An aspartate on a helix of the target, with a binder lysine reaching it through opposite charge, is the most distinctive feature of this site. The target is an acyl carrier protein from Nostocaceae, one of the small proteins that carry growing acyl chains during fatty acid synthesis. The binder is a nanobody, a single antibody domain that makes contact mostly through three loops, CDR1 to CDR3.

Target sequence: MLAPVHEILAKLGAMNLSDRQAALISYLQEQIAQTLGINTWQLDIQQPLNYMGIDSLIAVKLRNRLRTDLKVDIAAVKFMEDSSITGLATQISEQLTAMTSVSQIPNWDEQELAQTNLSQQEWLEGEL

Starting binder: QVQLVESGGGLVRTGGSLRLSCAASGSNNYIIIAKWYRQAPGLQREWIATIFSYDRTDYASSVEGRFTGSRENEETVYLYLNNLEPEDTAVYYCEVLIFKTLETYWGQGTQVTVSS

In silico complex, binder last:
Amino acid sequence: MLAPVHEILAKLGAMNLSDRQAALISYLQEQIAQTLGINTWQLDIQQPLNYMGIDSLIAVKLRNRLRTDLKVDIAAVKFMEDSSITGLATQISEQLTAMTSVSQIPNWDEQELAQTNLSQQEWLEGEL
Amino acid sequence: QVQLVESGGGLVRTGGSLRLSCAASGSNNYIIIAKWYRQAPGLQREWIATIFSYDRTDYASSVEGRFTGSRENEETVYLYLNNLEPEDTAVYYCEVLIFKTLETYWGQGTQVTVSS
């Protein structure tokens, strides 16, 4: 049972990157094991996700949990590709870093959206 | 509430071995990361090993090859201290990151004394 979402995001953001990576790996192990009905010790964190028997329904459930728990958006197909739990944790950690940077930027205003801000917004949309 | 219990310290002769233990009391206290530190009198705390929830342990170069970290289960980790030298004399601490809370906790420390 994890803490509320805002508390989780603050704690992950305060961790050094190595600890955050380990926490995300543990989270993914727990969520995938729970969804597949197996023990976390049965998961090889380096094994490609497509080898784990994750079908499209399970992939959508996992993506939705990430959106709910961590406010990150990982395409459901990523859970069915040849990346690993370790690789996925890295992608999630990168999104969390980008979210922290975006949340410190003032809200966009169309009148304030000079040509300069448009290029920054395009980059951030590609990352989220 | 999570409480850490460290044990296994003591007095040992040069070349001896000890097994330190760090256990999170209570149910459902999954250790994500266990870090071992030591502190000799008058010195700064020194990181010596990190034990991950997956089967990986990282070591400081000062102890690599002599110390071995392992995980007994989700709530307990060990640090095996082999070929101990007087320079290994210190209070050994574990710091654990607990999955349930995403918080770190420190043990009380356990004294290791290596006599010549």

Both chains are numbered straight along the sequences shown, not by an antibody scheme. The aspartate is the target's Asp19, and its partner is the binder's Lys35. Around them, the target offers small and greasy residues (Ala22, Ala23, Ile25, Ile45) and more charge (Lys11, Glu30). In the starting model, the binder's Ile32, Ile33, Phe52 and Tyr54 cover the alanine side, while Leu97, Phe99, Leu102 and Glu103 of CDR3 lie toward Met15, Ser26 and Lys11. Structures and outcomes alike are computed: treat each effect on binding as a model's plausible estimate, not as a laboratory finding.

Each candidate below is compared with the baseline, the best design so far. Try guessing before reading each result.

The starting design is the first baseline. What does the swap phenylalanine 99 to tyrosine do, in the middle of CDR3?

Result: The modelled interface improves greatly, and this candidate becomes the baseline. Phe99 touches the target's Leu2, Ser26, Tyr27 and Glu30; Tyr99 keeps Ser26 and Tyr27, while neighbouring Leu102 adds Leu12. The new side chain has fewer contacts than the old, so the contacts don't explain the size of the gain.

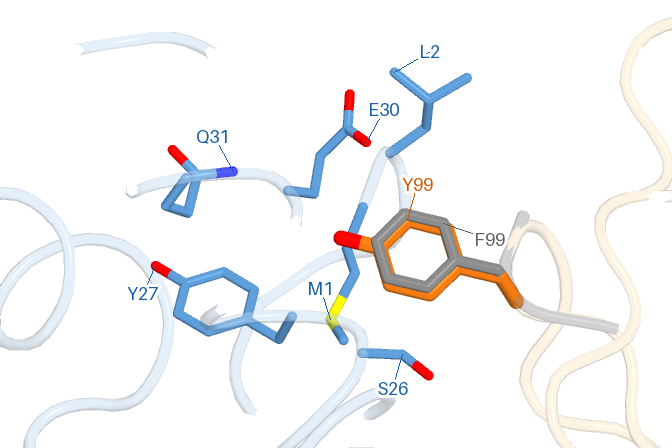
Phenylalanine 99 to tyrosine, with the old side chain in gray, the new one in orange and target residues including Ser26, Tyr27 and Glu30 in blue. Each close-up shows one of several predicted models, with close polar atoms joined by dashes; a bond that most other predictions lack is treated as absent in the text.

What if three CDR1 swaps arrive together: asparagine 29 to phenylalanine, tyrosine 30 to phenylalanine and isoleucine 32 to valine?

Result: The modelled interface deteriorates badly, and the baseline stays. Residue 29 has no steady contact before or after. Phe30 rests on the target's Ser26, where Tyr30 only grazes Ser26 and Gln29, and Val32 keeps Ala22 and Ala23 while adding Ser26. The binder shifts, though, and Glu103 loses its packing against Lys11. One possible reason is that the extra greasy surface at 29 and 30 finds little greasy surface to cover; the three swaps can't be separated here.

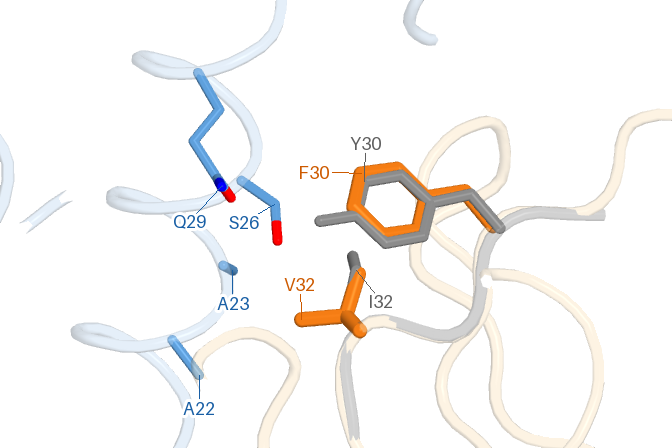
Tyrosine 30 to phenylalanine and isoleucine 32 to valine near the target's Ala22, Ala23, Ser26 and Gln29, with the old binder laid onto the new pose.

How does the baseline respond to tyrosine 54 to methionine, in CDR2?

Result: It gets worse: the modelled interface deteriorates plainly, and the swap is dropped. Tyr54 lies against the target's Ala22, Ile25 and Ile45. Met54 leaves all three for Trp41, and nearby Ser53 loses its hydrogen bond to Ser26. Probably the flexible methionine fills this greasy patch less well than a broad aromatic ring.

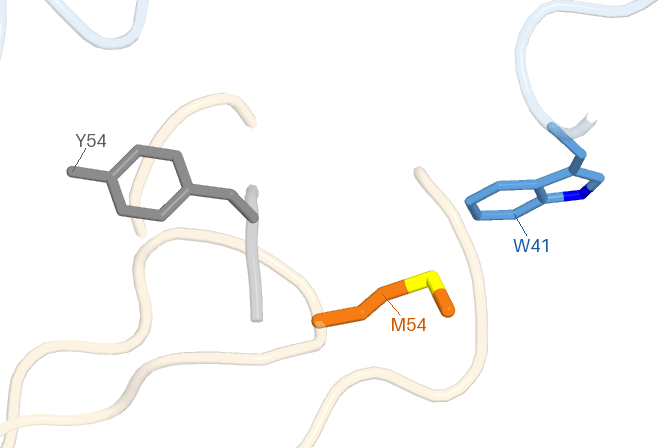
Tyrosine 54 to methionine beside the target's Trp41, with the old binder laid onto the new pose.

What about tyrosine 54 to asparagine, at the same CDR2 position?

Result: A large loss: the modelled interface deteriorates far below the baseline, which is kept. The model doesn't settle on a placement for Asn54, so its new contacts can't be read. What goes missing is the tyrosine's cover over Ala22, Ile25 and Ile45, and a short polar side chain is likely a poor substitute there.

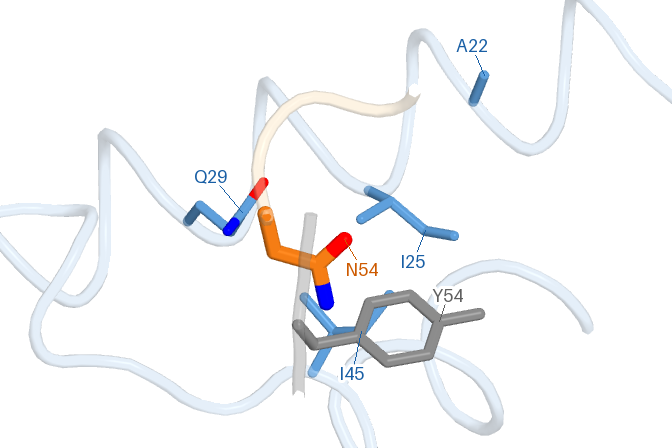
Tyrosine 54 to asparagine near the target's Ala22, Ile25, Gln29 and Ile45.

What follows from tyrosine 99 to glutamate, in CDR3?

Result: The modelled interface deteriorates severely, so the baseline is unchanged. Tyr99 packs against the target's Ser26 and Tyr27. Glu99 instead brings its negative charge near the target's Glu30, and the binder shifts. Repulsion between like charges is a likely cause.

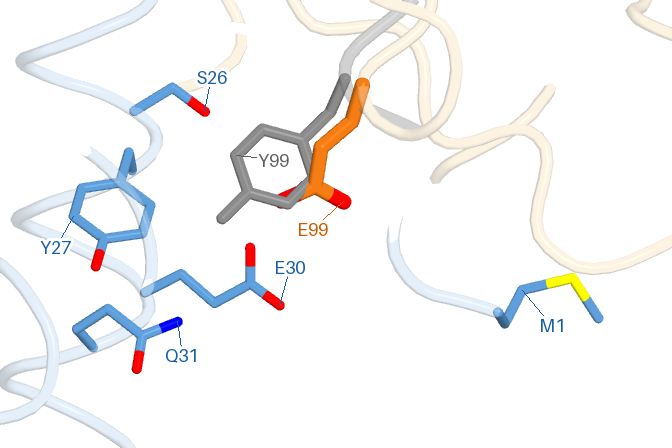
Tyrosine 99 to glutamate near the target's Ser26, Tyr27 and Glu30.

Can the baseline take one swap in each loop: tyrosine 30 to arginine in CDR1, tyrosine 54 to phenylalanine in CDR2 and leucine 97 to phenylalanine in CDR3?

Result: Not according to the prediction: the modelled interface deteriorates greatly, and all three are set aside. Arg30 gains a salt bridge with the target's Glu30 and a hydrogen bond to the backbone of Ser26. Phe54 keeps all of Tyr54's contacts, and Phe97 still touches Met15. Elsewhere, Thr101 loses its backbone hydrogen bond to Lys11, and Leu102 loses Leu12 and Met15. The larger ring at 97 may disturb its CDR3 neighbours, but no single swap can be blamed.

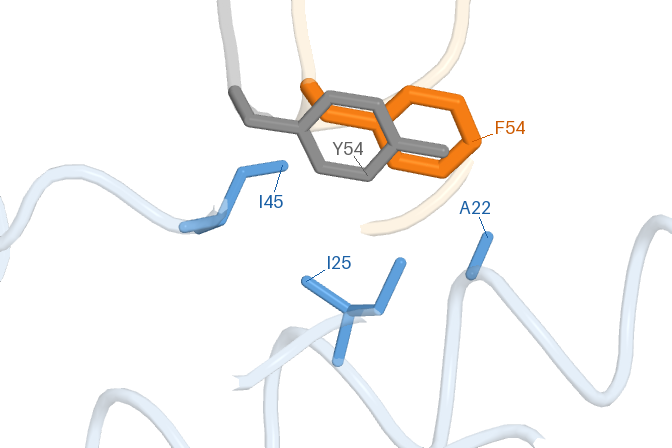
Tyrosine 54 to phenylalanine near the target's Ala22, Ile25 and Ile45.

And if isoleucine 32 becomes valine, tyrosine 54 becomes leucine and leucine 102, in CDR3, becomes glycine?

Result: The modelled interface deteriorates plainly; the baseline holds. Val32 keeps Ala22 and trades Ala23 for Ser26. Leu54 has no steady contact, and Gly102 only grazes Ile8, Lys11 and Met15, where Leu102 packs firmly. Tyr99 gains contacts with Ile8 and Glu30, including a hydrogen bond to the latter, yet the set still loses. Glycine has no side chain to fill the space, which probably contributes.

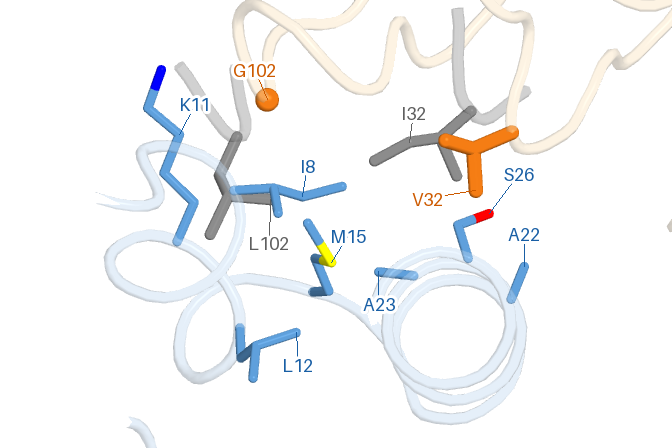
Leucine 102 to glycine and isoleucine 32 to valine, with target residues including Ile8, Lys11, Met15 and Ala22.

What does isoleucine 32 to valine do alone?

Result: The modelled interface holds level, and the baseline is kept. Val32 still covers the target's Ala22 and Ala23, and Tyr99 gains a hydrogen bond to Glu30. The two side chains are both greasy and differ little in size, which likely explains the tie. It also suggests that this swap was not the main fault in the two sets that included it.

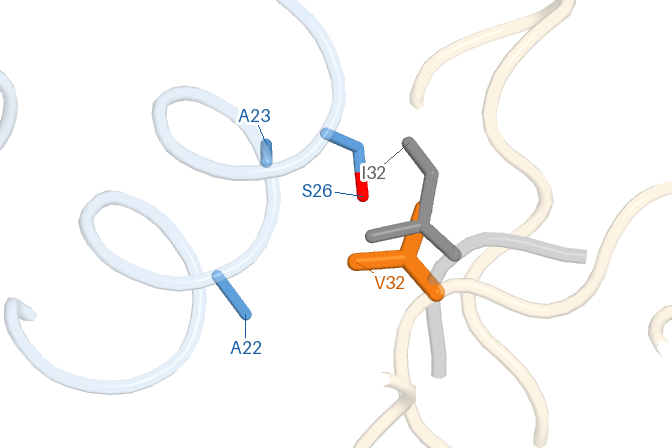
Isoleucine 32 to valine near the target's Ala22, Ala23 and Ser26.

What if isoleucine 33 in CDR1 becomes valine while tyrosine 99 becomes leucine?

Result: No clear change: the modelled interface stays about where it was, and the baseline is retained. Val33 keeps Asp19 but gives up Ala22; Leu99 keeps Ser26 but gives up Tyr27. Meanwhile Tyr30 gains packing on Ser26 and a hydrogen bond to Gln29, and Phe52 reaches Ser18. Gains and losses may simply offset, so leucine at 99 appears tolerable, at least beside Val33.

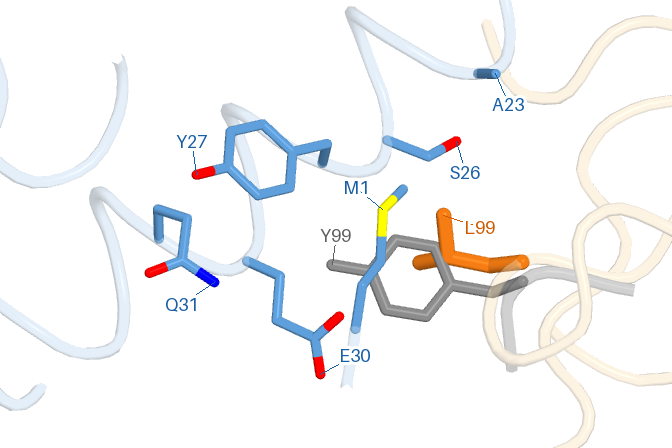
Tyrosine 99 to leucine, with target residues including Ser26, Tyr27 and Glu30.

How does tyrosine 54 to aspartate fare?

Result: Far worse than the baseline, which stands; the modelled interface deteriorates sharply. Asp54 has no reliable placement, so only the loss is readable: the ring over Ala22, Ile25 and Ile45 is gone. A charged side chain probably suits such greasy surroundings poorly.

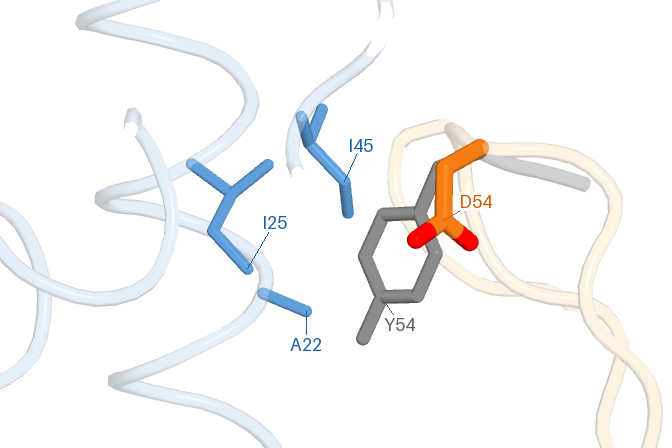
Tyrosine 54 to aspartate near the target's Ala22, Ile25 and Ile45, with the variant laid onto the earlier design's pose.

What do two CDR2 swaps do together, phenylalanine 52 to tryptophan and tyrosine 54 to serine?

Result: The modelled interface deteriorates greatly, and neither swap is carried forward. Phe52 sits on the target's Ala22, and Tyr54 on Ala22, Ile25 and Ile45; neither replacement is placed reliably. Small, polar serine likely leaves the patch uncovered, while the effect of Trp52 can't be told apart.

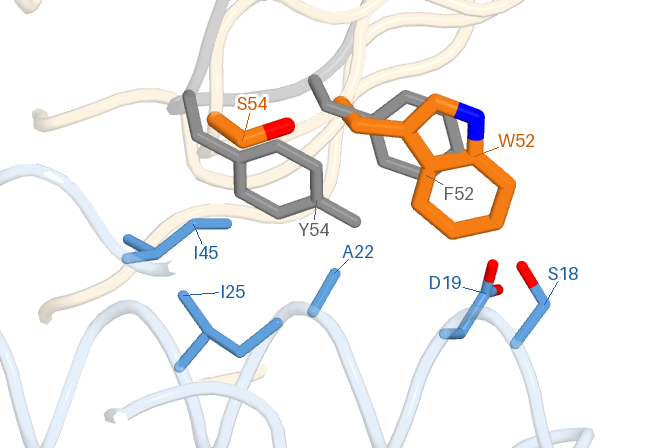
Tyrosine 54 to serine and phenylalanine 52 to tryptophan, with target residues including Asp19, Ala22, Ile25 and Ile45.

What happens with two CDR1 swaps, tyrosine 30 to arginine and isoleucine 33 to asparagine?

Result: The modelled interface improves plainly, and this pair becomes the baseline. Tyr30 only grazes Ser26 and Gln29; Arg30 packs on Ser26, hydrogen-bonds to its backbone and forms a salt bridge with Glu30. Ile33's packing on Asp19 and Ala22 gives way to a hydrogen bond from Asn33 to Asp19. Polar and positive side chains plausibly suit these acidic residues better, though the pair shares the credit. Arg30 made the same salt bridge in an earlier losing set, so that contact doesn't guarantee a gain.

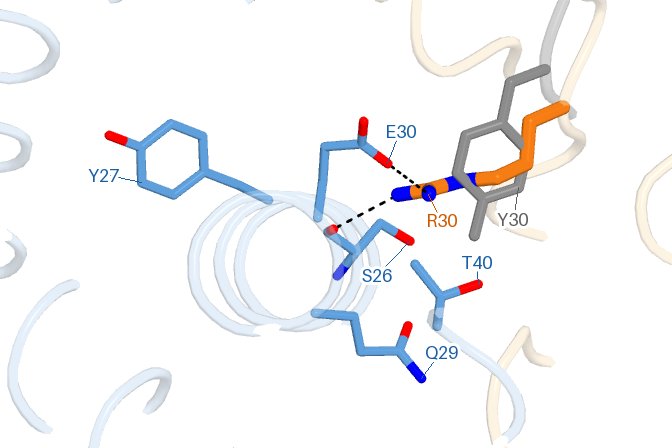
Tyrosine 30 to arginine, with target residues including Ser26, Gln29 and Glu30.

From this new baseline, what do isoleucine 32 to valine and tyrosine 54 to aspartate do together?

Result: The modelled interface deteriorates severely, and the baseline remains. Neither new side chain is placed reliably, so the contacts can't be followed. Asp54 is the likelier culprit, since it also fails alone on the earlier baseline, where Val32 alone is neutral.

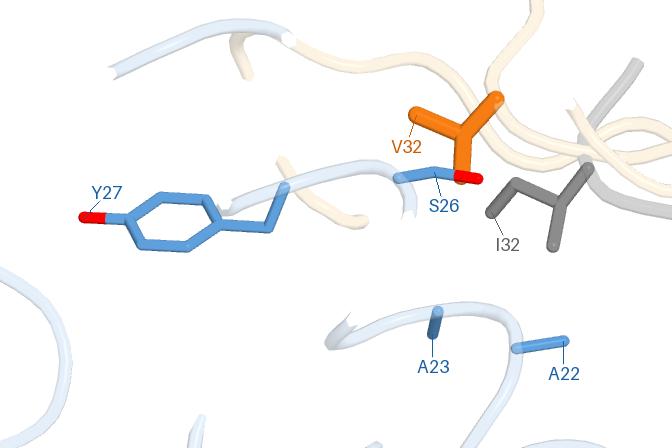
Isoleucine 32 to valine near the target's Ala22, Ala23, Ser26 and Tyr27.

Do isoleucine 32 to valine, lysine 100 to tryptophan and leucine 102 to phenylalanine, the last two in CDR3, change the picture?

Result: Yes, for the worse: the modelled interface deteriorates plainly, and the baseline is kept. Val32 holds its alanines and adds Ser26. Trp100 merely grazes Met1, Leu2 and Ala3, where Lys100 has no steady contact. Phe102 gains Ile8, Leu12 and Ala23 and keeps Met15, but loses Lys11. The binder shifts and Arg30 leaves Ser26; the two bulky rings may force that move, but the set doesn't say which.

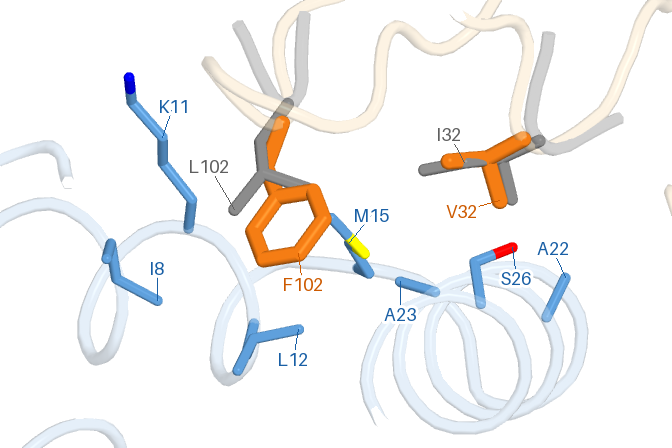
Leucine 102 to phenylalanine and isoleucine 32 to valine, with target residues including Lys11, Leu12, Met15 and Ala22.

How about isoleucine 32 to valine with serine 53 to asparagine, in CDR2?

Result: The modelled interface is essentially unchanged, and the baseline stays. Val32 keeps Ala22 and Ala23. Ser53 only grazes the target here, whereas Asn53 hydrogen-bonds to Ser26 and to the backbone of Ala22, and packs on Ala22 and Ile25. Tyr54, however, trades Ile45 for Gln21, a loss that may cancel the new bonds.

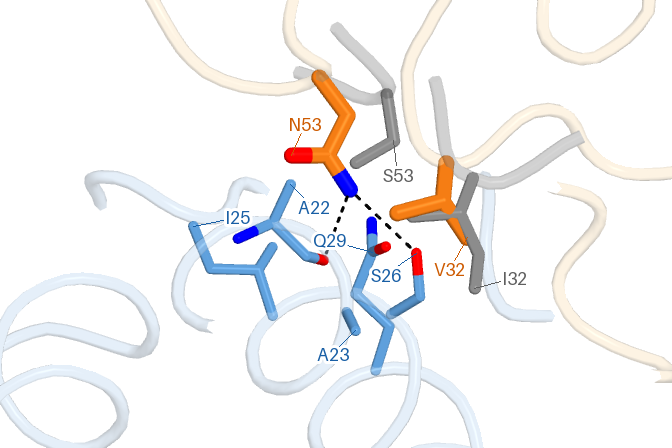
Serine 53 to asparagine and isoleucine 32 to valine near the target's Ala22, Ala23, Ile25, Ser26 and Gln29.

What if tyrosine 54 becomes methionine and threonine 104, late in CDR3, becomes tryptophan?

Result: The modelled interface deteriorates plainly, leaving the baseline in place. Met54 keeps Ile45 but loses Ala22 and Ile25. Trp104 gains Asp19, where Thr104 has no steady contact, and the binder shifts. Methionine at 54 also loses alone, so it probably contributes; the share of Trp104 is unknown.

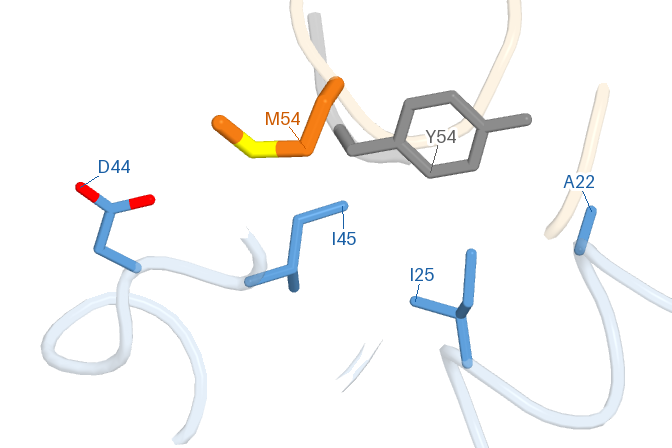
Tyrosine 54 to methionine near the target's Ala22, Ile25, Asp44 and Ile45.

What does leucine 97 to tryptophan do, near the start of CDR3?

Result: The modelled interface deteriorates plainly, and the swap is dropped. Trp97 touches Asp19 and Ala23 as well as Leu97's partner, Met15. But the binder shifts: Lys35 loses its salt bridge with Asp19, Tyr54 leaves Ile45 and Arg30 leaves Ser26. The likely reason is size, with the bulky side chain gaining its own contacts at its neighbours' expense.

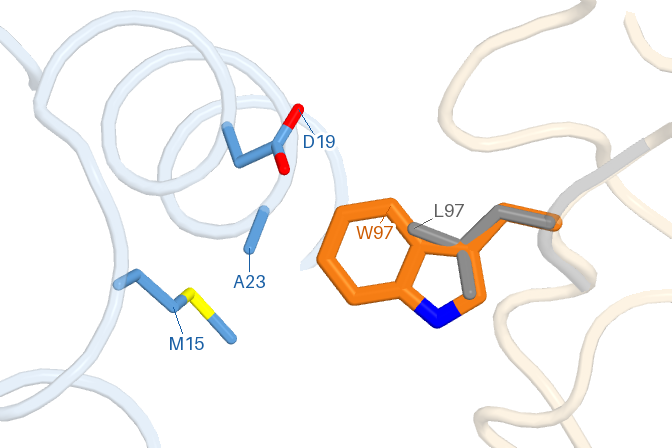
Leucine 97 to tryptophan near the target's Met15, Asp19 and Ala23, with the old binder laid onto the new pose.

What comes of asparagine 33 to arginine, tyrosine 54 to phenylalanine and lysine 100 to aspartate together?

Result: The modelled interface improves plainly, and the three swaps are carried forward. Arg33 replaces Asn33's hydrogen bond to Asp19 with a salt bridge, while Lys35 gives up its own. Phe54 keeps Ala22, Ile25 and Ile45 and adds Leu128. Asp100 barely meets Leu2. The binder shifts, and Arg30 loses its contacts with Ser26. Opposite charge at 33 and a greasy ring at 54 both fit their surroundings, but the credit belongs to the set.

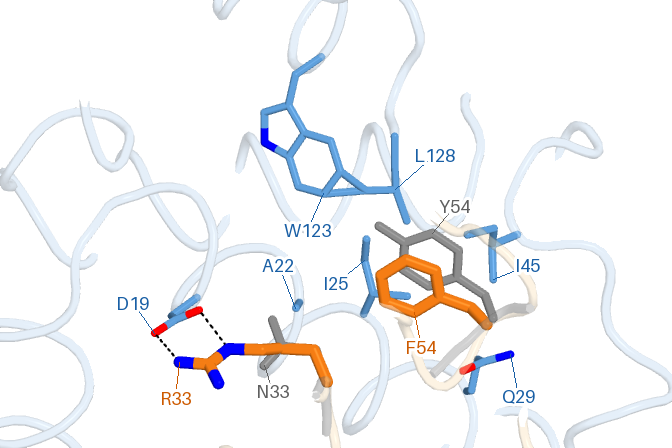
Asparagine 33 to arginine and tyrosine 54 to phenylalanine, with target residues including Asp19, Ala22, Ile45 and Leu128.

This last candidate is the overall best, predicted to be far better than the starting design.

Final binder: QVQLVESGGGLVRTGGSLRLSCAASGSNNRIIRAKWYRQAPGLQREWIATIFSFDRTDYASSVEGRFTGSRENEETVYLYLNNLEPEDTAVYYCEVLIYDTLETYWGQGTQVTVSS

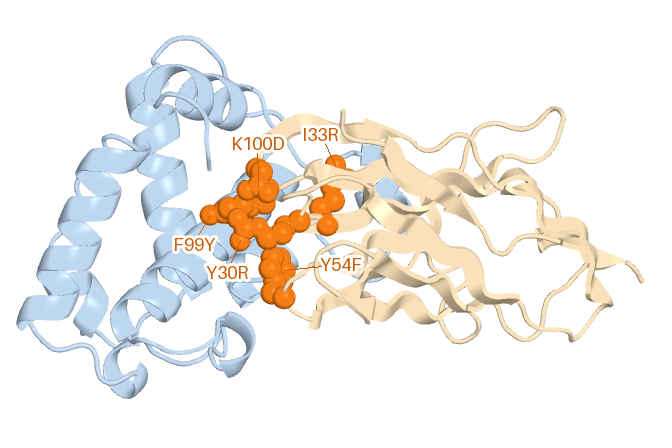
The whole final complex, with the target in pale blue, the binder in pale orange and the side chains that differ from the start as orange spheres.

In this final model, Lys35 pairs with the target's Asp109 and Glu112, Arg33 holds Asp19, and Arg30 holds Glu30.

What, then, does this target want from a binder? The predictions favor a broad aromatic side chain at 54, over Ala22, Ile25 and Ile45. Tyrosine serves well and phenylalanine belongs to the best design, though it also appears in a losing set; asparagine and aspartate lose heavily alone, and methionine loses plainly. At 99, tyrosine is favored over phenylalanine for reasons the contacts don't show. Leucine holds level beside Val33, and glutamate, close to Glu30, is one to avoid.

Facing the acidic residues, the predictions favor arginine at 30 and asparagine or, later, arginine at 33, always with the caution that these were tested only in combinations. Position 32 needs a modest greasy side chain, and isoleucine and valine do equally well. Serine 53 can apparently become asparagine without gain or harm.

In CDR3, leucine is the safer choice at 97, where tryptophan loses alone and phenylalanine loses in a set. Leucine also looks best at 102, though glycine and phenylalanine were tried there only alongside other swaps. The broader lesson is to match charge with opposite charge, cover greasy patches with greasy side chains, and be wary of bulk that wins its own contacts while displacing its neighbours.